# Side-chain edits in a minibinder against a Parcubacteria acylphosphatase

The surface we are looking at belongs to an acylphosphatase from the Parcubacteria group. Its loops present a greasy patch of leucine, valine and methionine, and beside that lies a charged helix carrying an aspartate and several arginines. Our binder, 67 residues long, lays two helices across this surface.

Here is the target: MKKEFRATVRGRVQLVMYRDFAARTARRLGVSGTVRNLPDGSVEIVAQGAPSALAAYLERLRRGPLLSKVEHVDAQWQEPTEALRDFEIVYA

And here is the starting binder: MSKEEKAIELIRILGEFFILAFLNNYMEDAEENESGKVSEKELAEMQETFKTDLKQLVEEVLKILSQ

A model of the two together, with the target as the first chain:
């Protein structure tokens, strides 16, 4: 069964190409959803996928791309909203 | 140091750091692809992310100058 989480990633995570890292990683793991920068400097991710894929995805999010410094990932598990086919970067 | 000089220094330093972030993502993507290359679609997405991150950086610098 597919599961869903909403995560807030904090640290030096904007302006380091984090959204690109998050989207490419999600697609490799078969995870769908979205990633966006929030005004408070954090990155928000909504992810849907198999439980094992989501667990792997969370581990990669905690590491981040090379020049990031991920200090905290707060993941809230929730009921899937709509079935999502793709992973999208939200640029605004 | 004036705030204009601080803003210029910030842009120079962050711009250099920022280019390295792009290159690292490009190299990791190429290594993980079966072809050993980044597809045109992947590159276009990387470029758009780069552009929007850069725009945000410039906006933050301009905000500092307006304080």
């Amino acid at each position: 069964m597919k599961k869903e989480f909403r995560a807030t990633v904090r640290g030096r995570v904007q302006l380091v190409m984090y959204r690109d890292f998050a989207a490419r990683t999600a697609r490799r793991l078969g995870v769908s959803g979205t990633v966006r920068n929030l005004p408070d400097g954090s990155v928000e991710i909504v992810a849907q996928g198999a439980p094992s894929a989501l667990a792997a995805y969370l581990e990669r999010l905690r590491r981040g791309p090379l020049l990031s410094k991920v200090e905290h990932v707060d993941a809230q598990w929730q009921e899937p909203t709509e079935a999502l086919r793709d992973f999208e970067i939200v640029y605004a | 140091m004036s705030k204009e000089e601080k803003a210029i220094e910030l842009i120079r330093i962050l711009g250099e750091f920022f280019i390295l972030a792009f290159l690292n993502n490009y190299m990791e993507d190429a290594e993980e692809n079966e072809s050993g290359k980044v597809s045109e679609k992947e590159l276009a997405e990387m470029q758009e992310t780069f552009k929007t991150d850069l725009k945000q950086l410039v906006e933050e610098v301009l905000k500092i100058l307006s304080q």

Every structure and binding outcome here is computed, with no experimental measurement behind it. We compare each candidate with its parent, the best design up to that point, and the edited residues are always the binder's.

1. We begin with Asn25→Leu + Gln56→Glu. Asn25, in helix 1, hydrogen-bonds to the target's Met17 backbone and Asp20. Gln56, in helix 2, hydrogen-bonds to target Gln14 and Asn37 and rests on Leu15. With this pair, the binder ends up binding worse in the prediction, and we keep the parent. No reliable pose emerges. Lost hydrogen bonds are a plausible cause, but we cannot separate the edits.

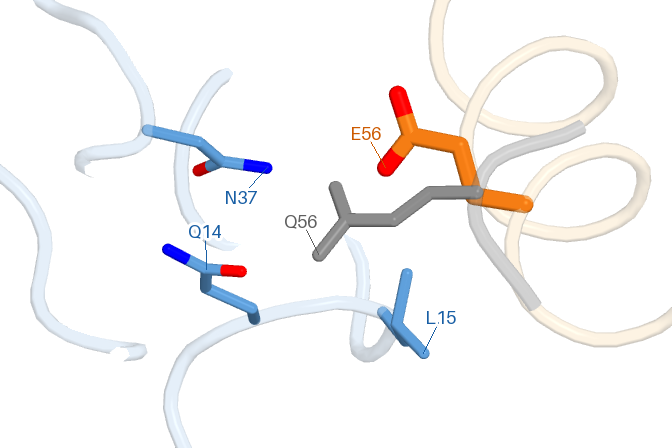
Gln56→Glu beside target Gln14, Leu15 and Asn37, with the old side chain in gray, the new one in orange and target residues in blue. Only one of the repeated predictions is pictured each time, with dashes for its possible hydrogen bonds; only those that persist from model to model count as bonds in the text.

2. Phe50→Ile changes a helix 2 ring that lies against target Met17. With this edit, the predicted affinity falls, so the phenylalanine stays. The candidate cannot be placed on the target with any certainty. Perhaps the shorter, branched isoleucine fills the space beside the methionine less well.

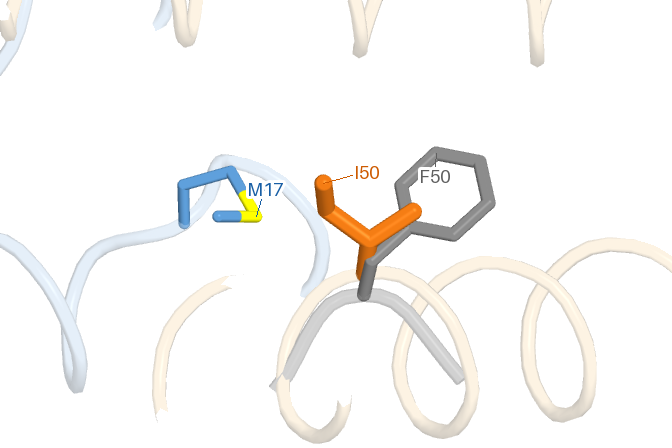
Phe50→Ile next to target Met17.

3. Asp29→Glu lengthens a helix 1 acid that touches target Arg24 and forms a salt bridge with Arg28. Relative to the parent, this makes a computationally equivalent binder, and we leave it aside. Glu29 pairs with both arginines, and binder Glu42 now meets target Arg24, hydrogen-bonding through its backbone. Such contacts may add little where water competes for them.

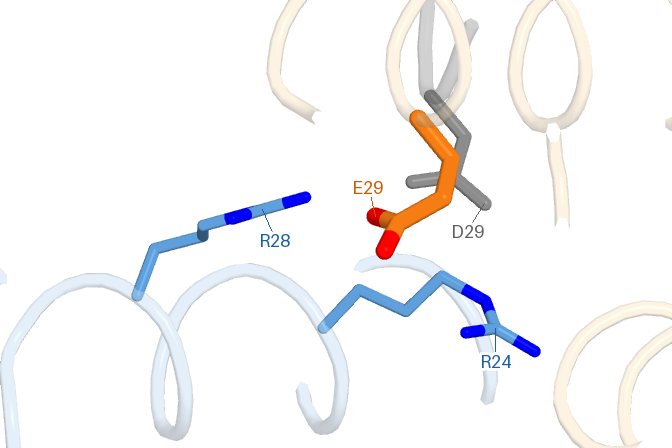
Asp29→Glu with target Arg24 and Arg28.

4. Now take Asn24→Val + Glu60→Tyr. Asn24, in helix 1, leans on target Leu66, while Glu60, in helix 2, only grazes target Leu15. The predicted affinity is essentially unaltered, and neither edit is kept. Neither new side chain holds a lasting contact with the target, which suggests that the old contacts contribute little.

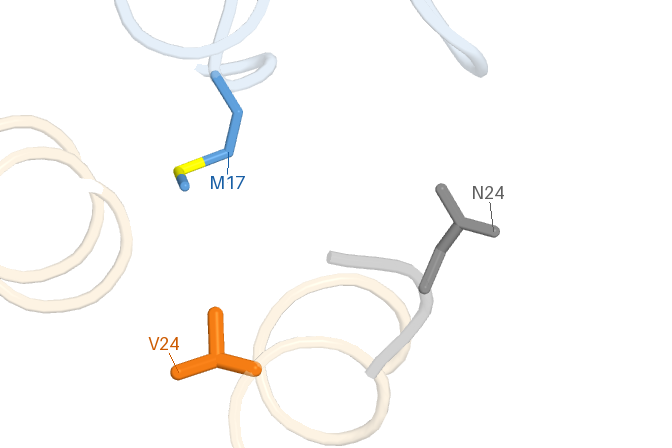
Asn24→Val near target Met17, with the old binder laid onto the new pose.

5. Asp53→Ser alters a helix 2 residue that touches target Leu15, hydrogen-bonds to the Met17 backbone and forms a salt bridge with Arg19. Modelled affinity after this edit is reduced, and the parent stands. We have no trustworthy pose to inspect, but serine lacks the charge and probably the reach to do what aspartate does here.

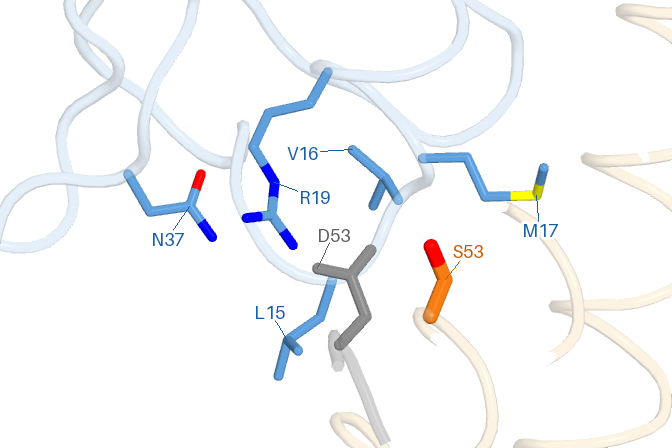
Asp53→Ser among target Leu15, Val16, Met17, Arg19 and Asn37.

6. Glu48→Lys + Thr52→Ser changes neighbouring turns of helix 2. Both old residues lie against target Tyr91, and Thr52 also hydrogen-bonds to target Arg19. As for this pair, the binder is predicted to end up binding better, and both edits go forward. Lys48 and Ser52 make the same contacts as their predecessors, so the contacts do not explain the gain, and neither edit can claim it alone.

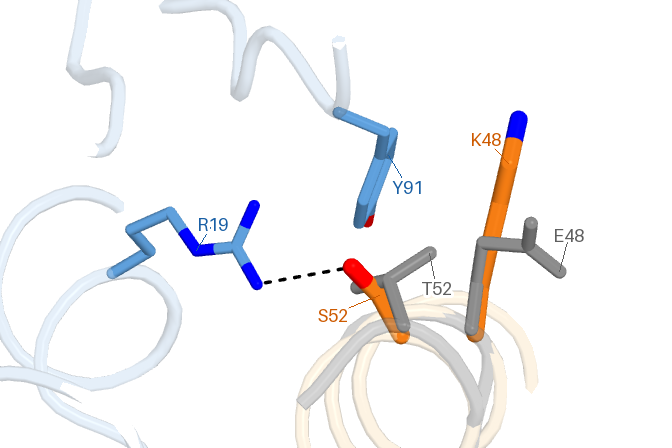
Glu48→Lys + Thr52→Ser with target Arg19 and Tyr91.

7. Back in helix 1, Phe17→Leu replaces a ring that sits against target Leu67. With this edit, the computed affinity stays about where it was, and we retain Phe17. The leucine just brushes Leu67, and binder Met46 loses touch with target Arg24. Apparently this parent does not depend much on either contact.

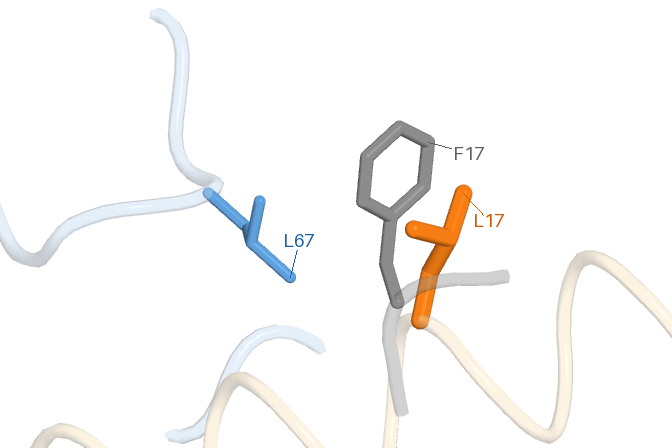
Phe17→Leu beside target Leu67.

8. Glu45→Trp replaces a helix 2 acid that pairs with target Arg27, touches Ile89 and sits near the like charge of Asp20. Relative to the parent, we get an equivalent binder in the prediction, so Glu45 remains. The tryptophan lies against Arg27. New packing and relief from repulsion may roughly offset the lost salt bridge.

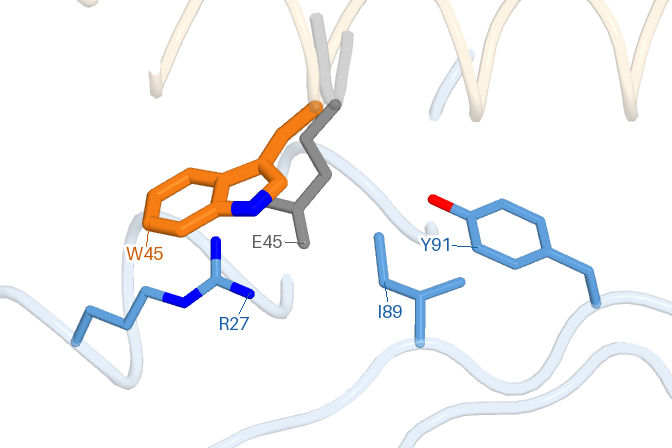
Glu45→Trp with target Arg27, Ile89 and Tyr91.

9. Asn25→Ile exchanges the amide that hydrogen-bonds to the target's Met17 backbone and Asp20 for a hydrocarbon. Predicted affinity is compromised, and the edit is dropped. Ile25 finds no stable partner, and the pose shifts. Binder Ala21 leaves target Val16 and Met17, binder Phe17 moves from target Leu67 to Leu15, and binder Leu20 and Asn24 pick up target Leu67 and Met17, respectively. The asparagine's hydrogen bonds probably help hold helix 1 in place.

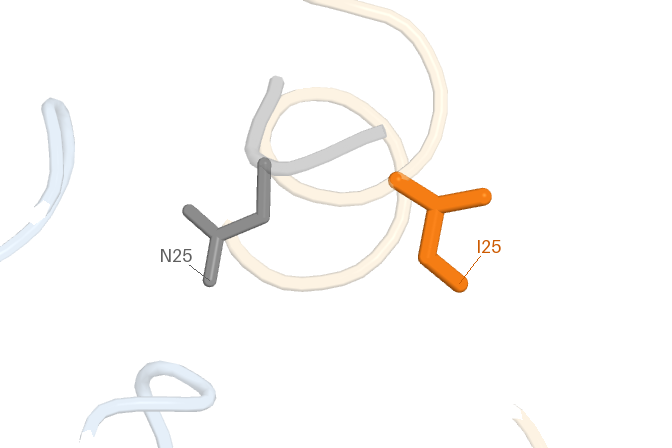
Asn25→Ile, with the old binder laid onto the new pose and no target residue near enough to draw.

10. Consider Asn25→Arg + Lys48→Arg. Asn25 has those same bonds to target Met17 and Asp20, and Lys48 rests on target Tyr91. Affinity after these edits is predicted to be reduced, so we keep neither. Arg48 still meets the tyrosine, but Arg25 settles on nothing. Binder Phe17 loses target Leu67, and binder Ala21 loses target Val16 and Met17. That points toward trouble in helix 1, though the pair does not isolate it.

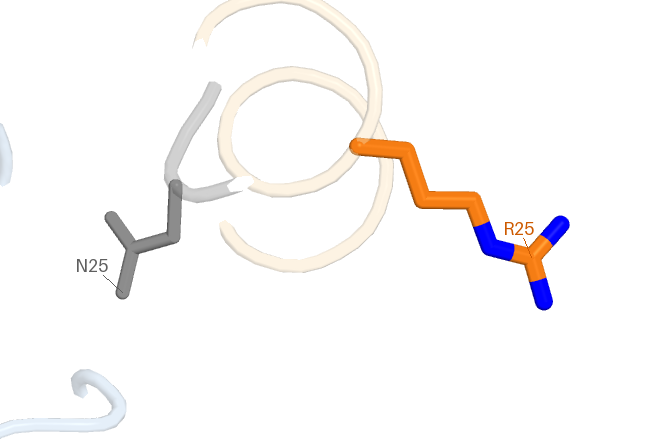
Asn25→Arg, with the old binder superimposed on the new pose and no target residue within drawing range.

11. Leu14→Gln changes a helix 1 residue that has no consistent contact with the target. The binder ends up with better predicted binding, and this candidate becomes the parent. The new glutamine lies against target Leu15 and hydrogen-bonds to its backbone. Binder Phe17 moves from target Leu67 to Arg12, while binder Leu20 and Ala21 take up Leu67. The likely lesson is that even a greasy loop offers polar backbone atoms, which an amide can use and a leucine cannot.

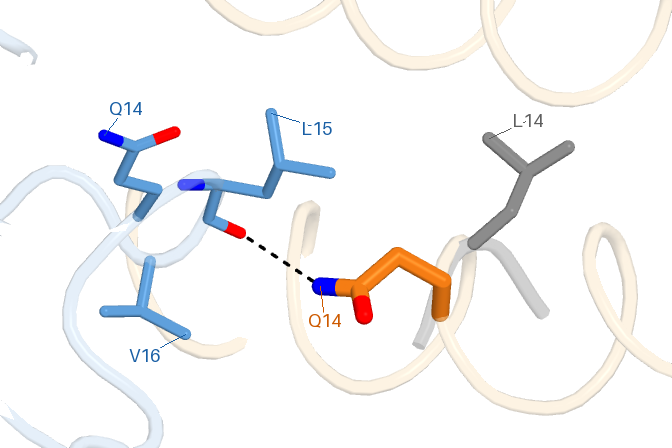
Binder Leu14→Gln beside the target's own Gln14, Leu15 and Val16.

12. We return to Asp29→Glu, in a parent whose Asp29 touches target Arg24 and forms salt bridges with both Arg24 and Arg28. With the edit, expected affinity holds about level, and Asp29 stays. Glutamate reproduces those contacts. Elsewhere, binder Ala21 leaves target Leu67, and binder Glu45 moves away from target Asp20 and Ile89. The flexible arginines seem to accommodate either length of acid.

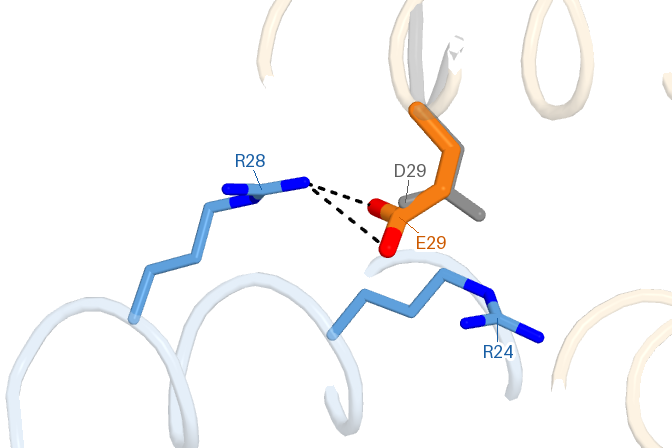
Asp29→Glu alongside target Arg24 and Arg28.

13. Asp53→Leu puts a nonpolar side chain of similar shape where the acid engages target Leu15, the Met17 backbone and Arg19. Relative to the parent, this makes a far poorer predicted binder, and we discard it. Leu53 touches Leu15 and Met17, but the hydrogen bond and salt bridge are gone. Binder Gln14 also releases target Leu15, and binder Ala21 releases Met17. Fresh packing by binder Phe17 and Phe18 does not compensate, probably because leucine covers polar groups without giving them a partner.

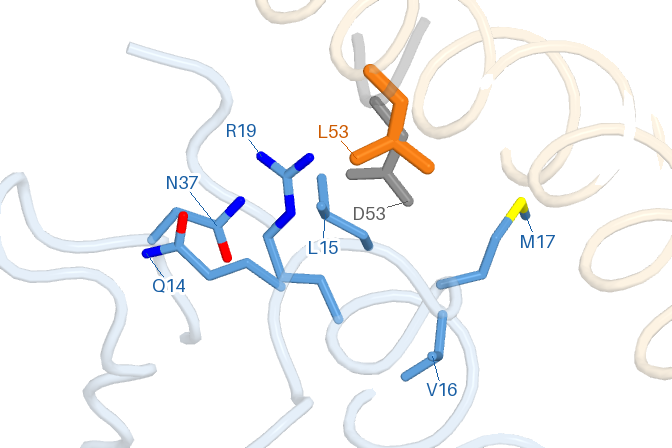
Asp53→Leu among target Gln14, Leu15, Val16, Met17, Arg19 and Asn37.

14. Next is Ala21→Tyr + Asp53→Ile. Ala21, in helix 1, nestles against target Val16, Met17 and Leu67, while Asp53 engages target Leu15, Met17 and Arg19. Computed affinity is severely compromised, and the parent stays. There is no dependable pose. Tyrosine may be too bulky for the alanine's space, but the other replacements of Asp53 do harm on their own, so we cannot assign the tyrosine a share.

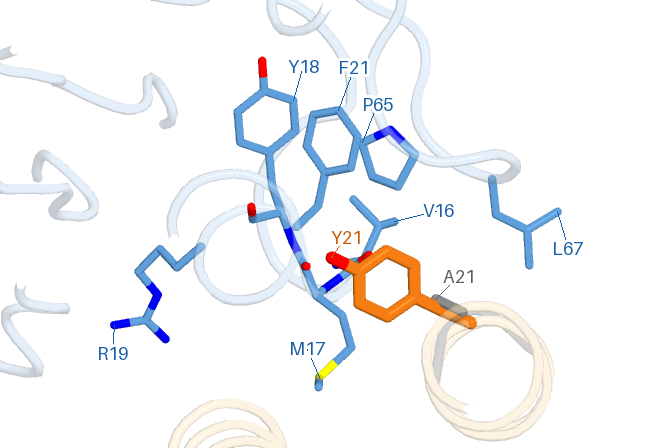
Ala21→Tyr, laid onto the earlier design's pose, with target Val16, Met17, Tyr18, Arg19, Phe21, Pro65 and Leu67.

15. Phe18→Leu replaces a helix 1 ring that, in this parent, only skims target Leu15. Predicted affinity after the edit is greatly improved, and we carry it forward. Leu18 settles against target Met17, joining binder Ala21, Phe22, Thr49 and Phe50 around that side chain. A reasonable inference is that the smaller leucine fits this hydrophobic cluster more comfortably than the rigid ring does.

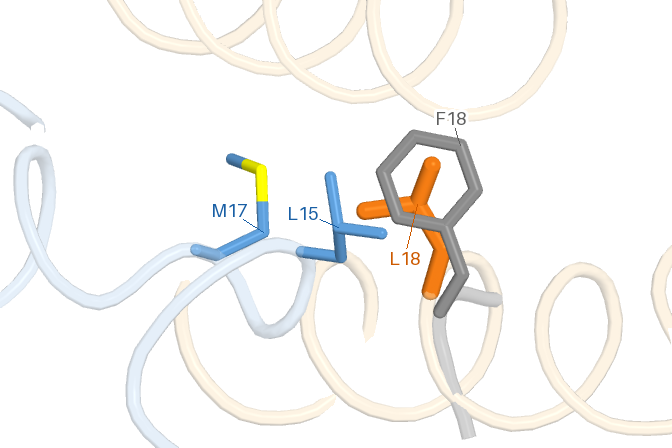
Phe18→Leu with target Leu15 and Met17.

16. Lys48→Val swaps the long, charged side chain lying on target Tyr91 for a short, neutral one. In the model, the binder ends up binding about as well as before, and we keep the lysine. Valine also touches Tyr91, while binder Glu45 draws away from target Asp20 and Ile89. A positive charge at position 48 therefore seems unnecessary.

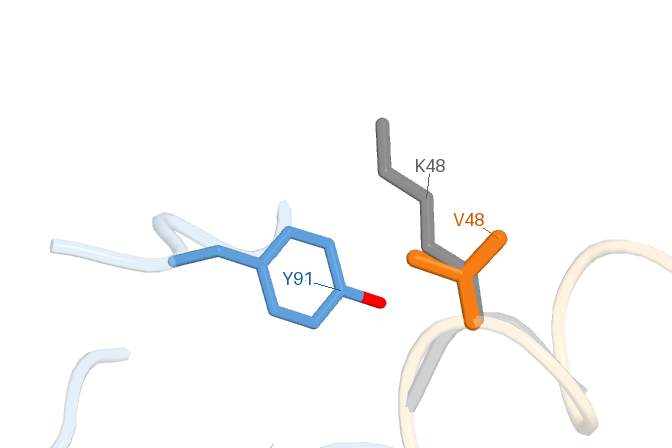
Lys48→Val next to target Tyr91.

17. We revisit Asn25→Arg + Lys48→Arg on the current parent, where Asn25 still bonds to target Met17 and Asp20, and Lys48 still meets target Tyr91. With these edits, predicted affinity stays roughly where it was, and neither is adopted. Arg48 keeps the tyrosine contact. This time Arg25 lies along target Met17 and Phe21 and pairs with Asp20, although it approaches the like charge of Arg28. Those contacts may make up for the lost hydrogen bonds. Notice that the same edits can fare differently in different parents.

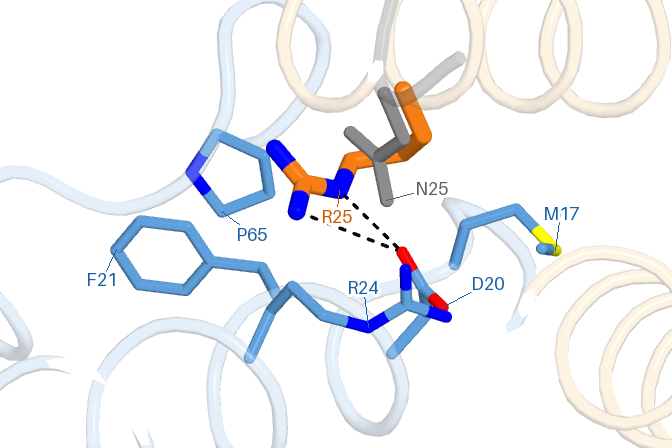
Asn25→Arg among target Met17, Asp20, Phe21, Arg24 and Pro65.

18. Glu60→Phe changes the helix 2 acid that scarcely reaches target Leu15. Modelled affinity is effectively unaltered, so Glu60 stays. Like the earlier tyrosine, phenylalanine forms no persistent contact. This position probably lies too far toward the rim for a ring to help.

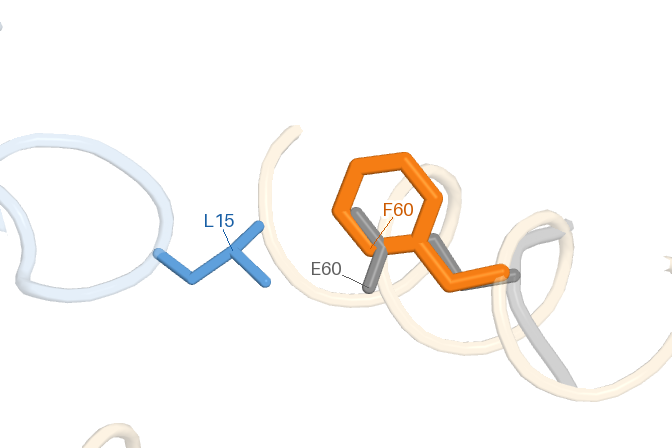
Glu60→Phe near target Leu15.

19. Phe22→Ile replaces a helix 1 ring resting on target Met17. Expected affinity after the edit is about unchanged, and the parent is retained. Isoleucine maintains the methionine contact, though binder Met46 parts from target Arg24. Hydrophobic bulk seems sufficient here, whereas the same substitution at binder position 50 fares worse in the starting design.

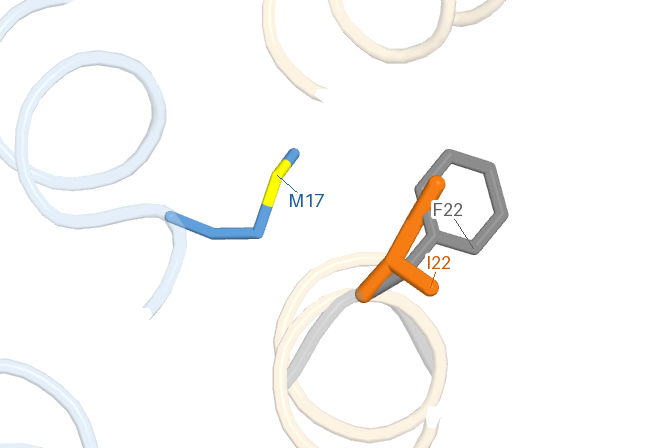
Phe22→Ile beside target Met17.

The best design overall is candidate 15, which carries Leu14→Gln + Phe18→Leu + Glu48→Lys + Thr52→Ser. It is predicted to bind far better than the starting design, and its interface is modelled with confidence.

Here is its sequence: MSKEEKAIELIRIQGEFLILAFLNNYMEDAEENESGKVSEKELAEMQKTFKSDLKQLVEEVLKILSQ

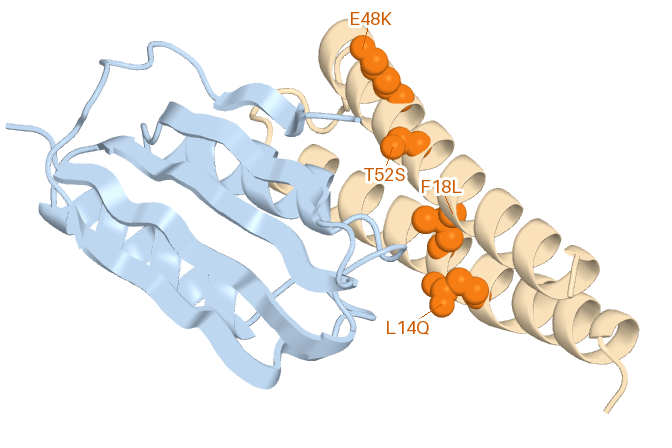
The whole final complex, with the target in pale blue, the binder in pale orange and the side chains that differ from the start as orange spheres.

So what does this target want from a binder? The predictions favor a close hydrophobic fit around target Met17. On the binder, that means leucine in preference to phenylalanine at 18, phenylalanine at 50, and either phenylalanine or isoleucine at 22. Alanine sits snugly at 21, although a larger residue there is never tested alone.

Around that cluster, they favor polar side chains that meet the target's backbone and nearby charges. Binder Asp53 is the clearest case, engaging the target's Met17 backbone and Arg19. Glutamine at binder position 14 reaches the backbone of target Leu15, and asparagine at 25 links target Met17 and Asp20. Binder Lys48 and Ser52 are favored as a pair beside target Tyr91, with valine serving about equally at 48. Binder Gln56 is worth retaining for its hydrogen bonds, though its contribution is not isolated.

The substitutions tried at binder positions 17, 24, 29, 45 and 60 make little predicted difference. What the predictions tell us to avoid is trading the central polar contacts for grease: keep hydrocarbon side chains away from position 25, treat arginine there as dependent on its surroundings, and above all keep the aspartate at 53.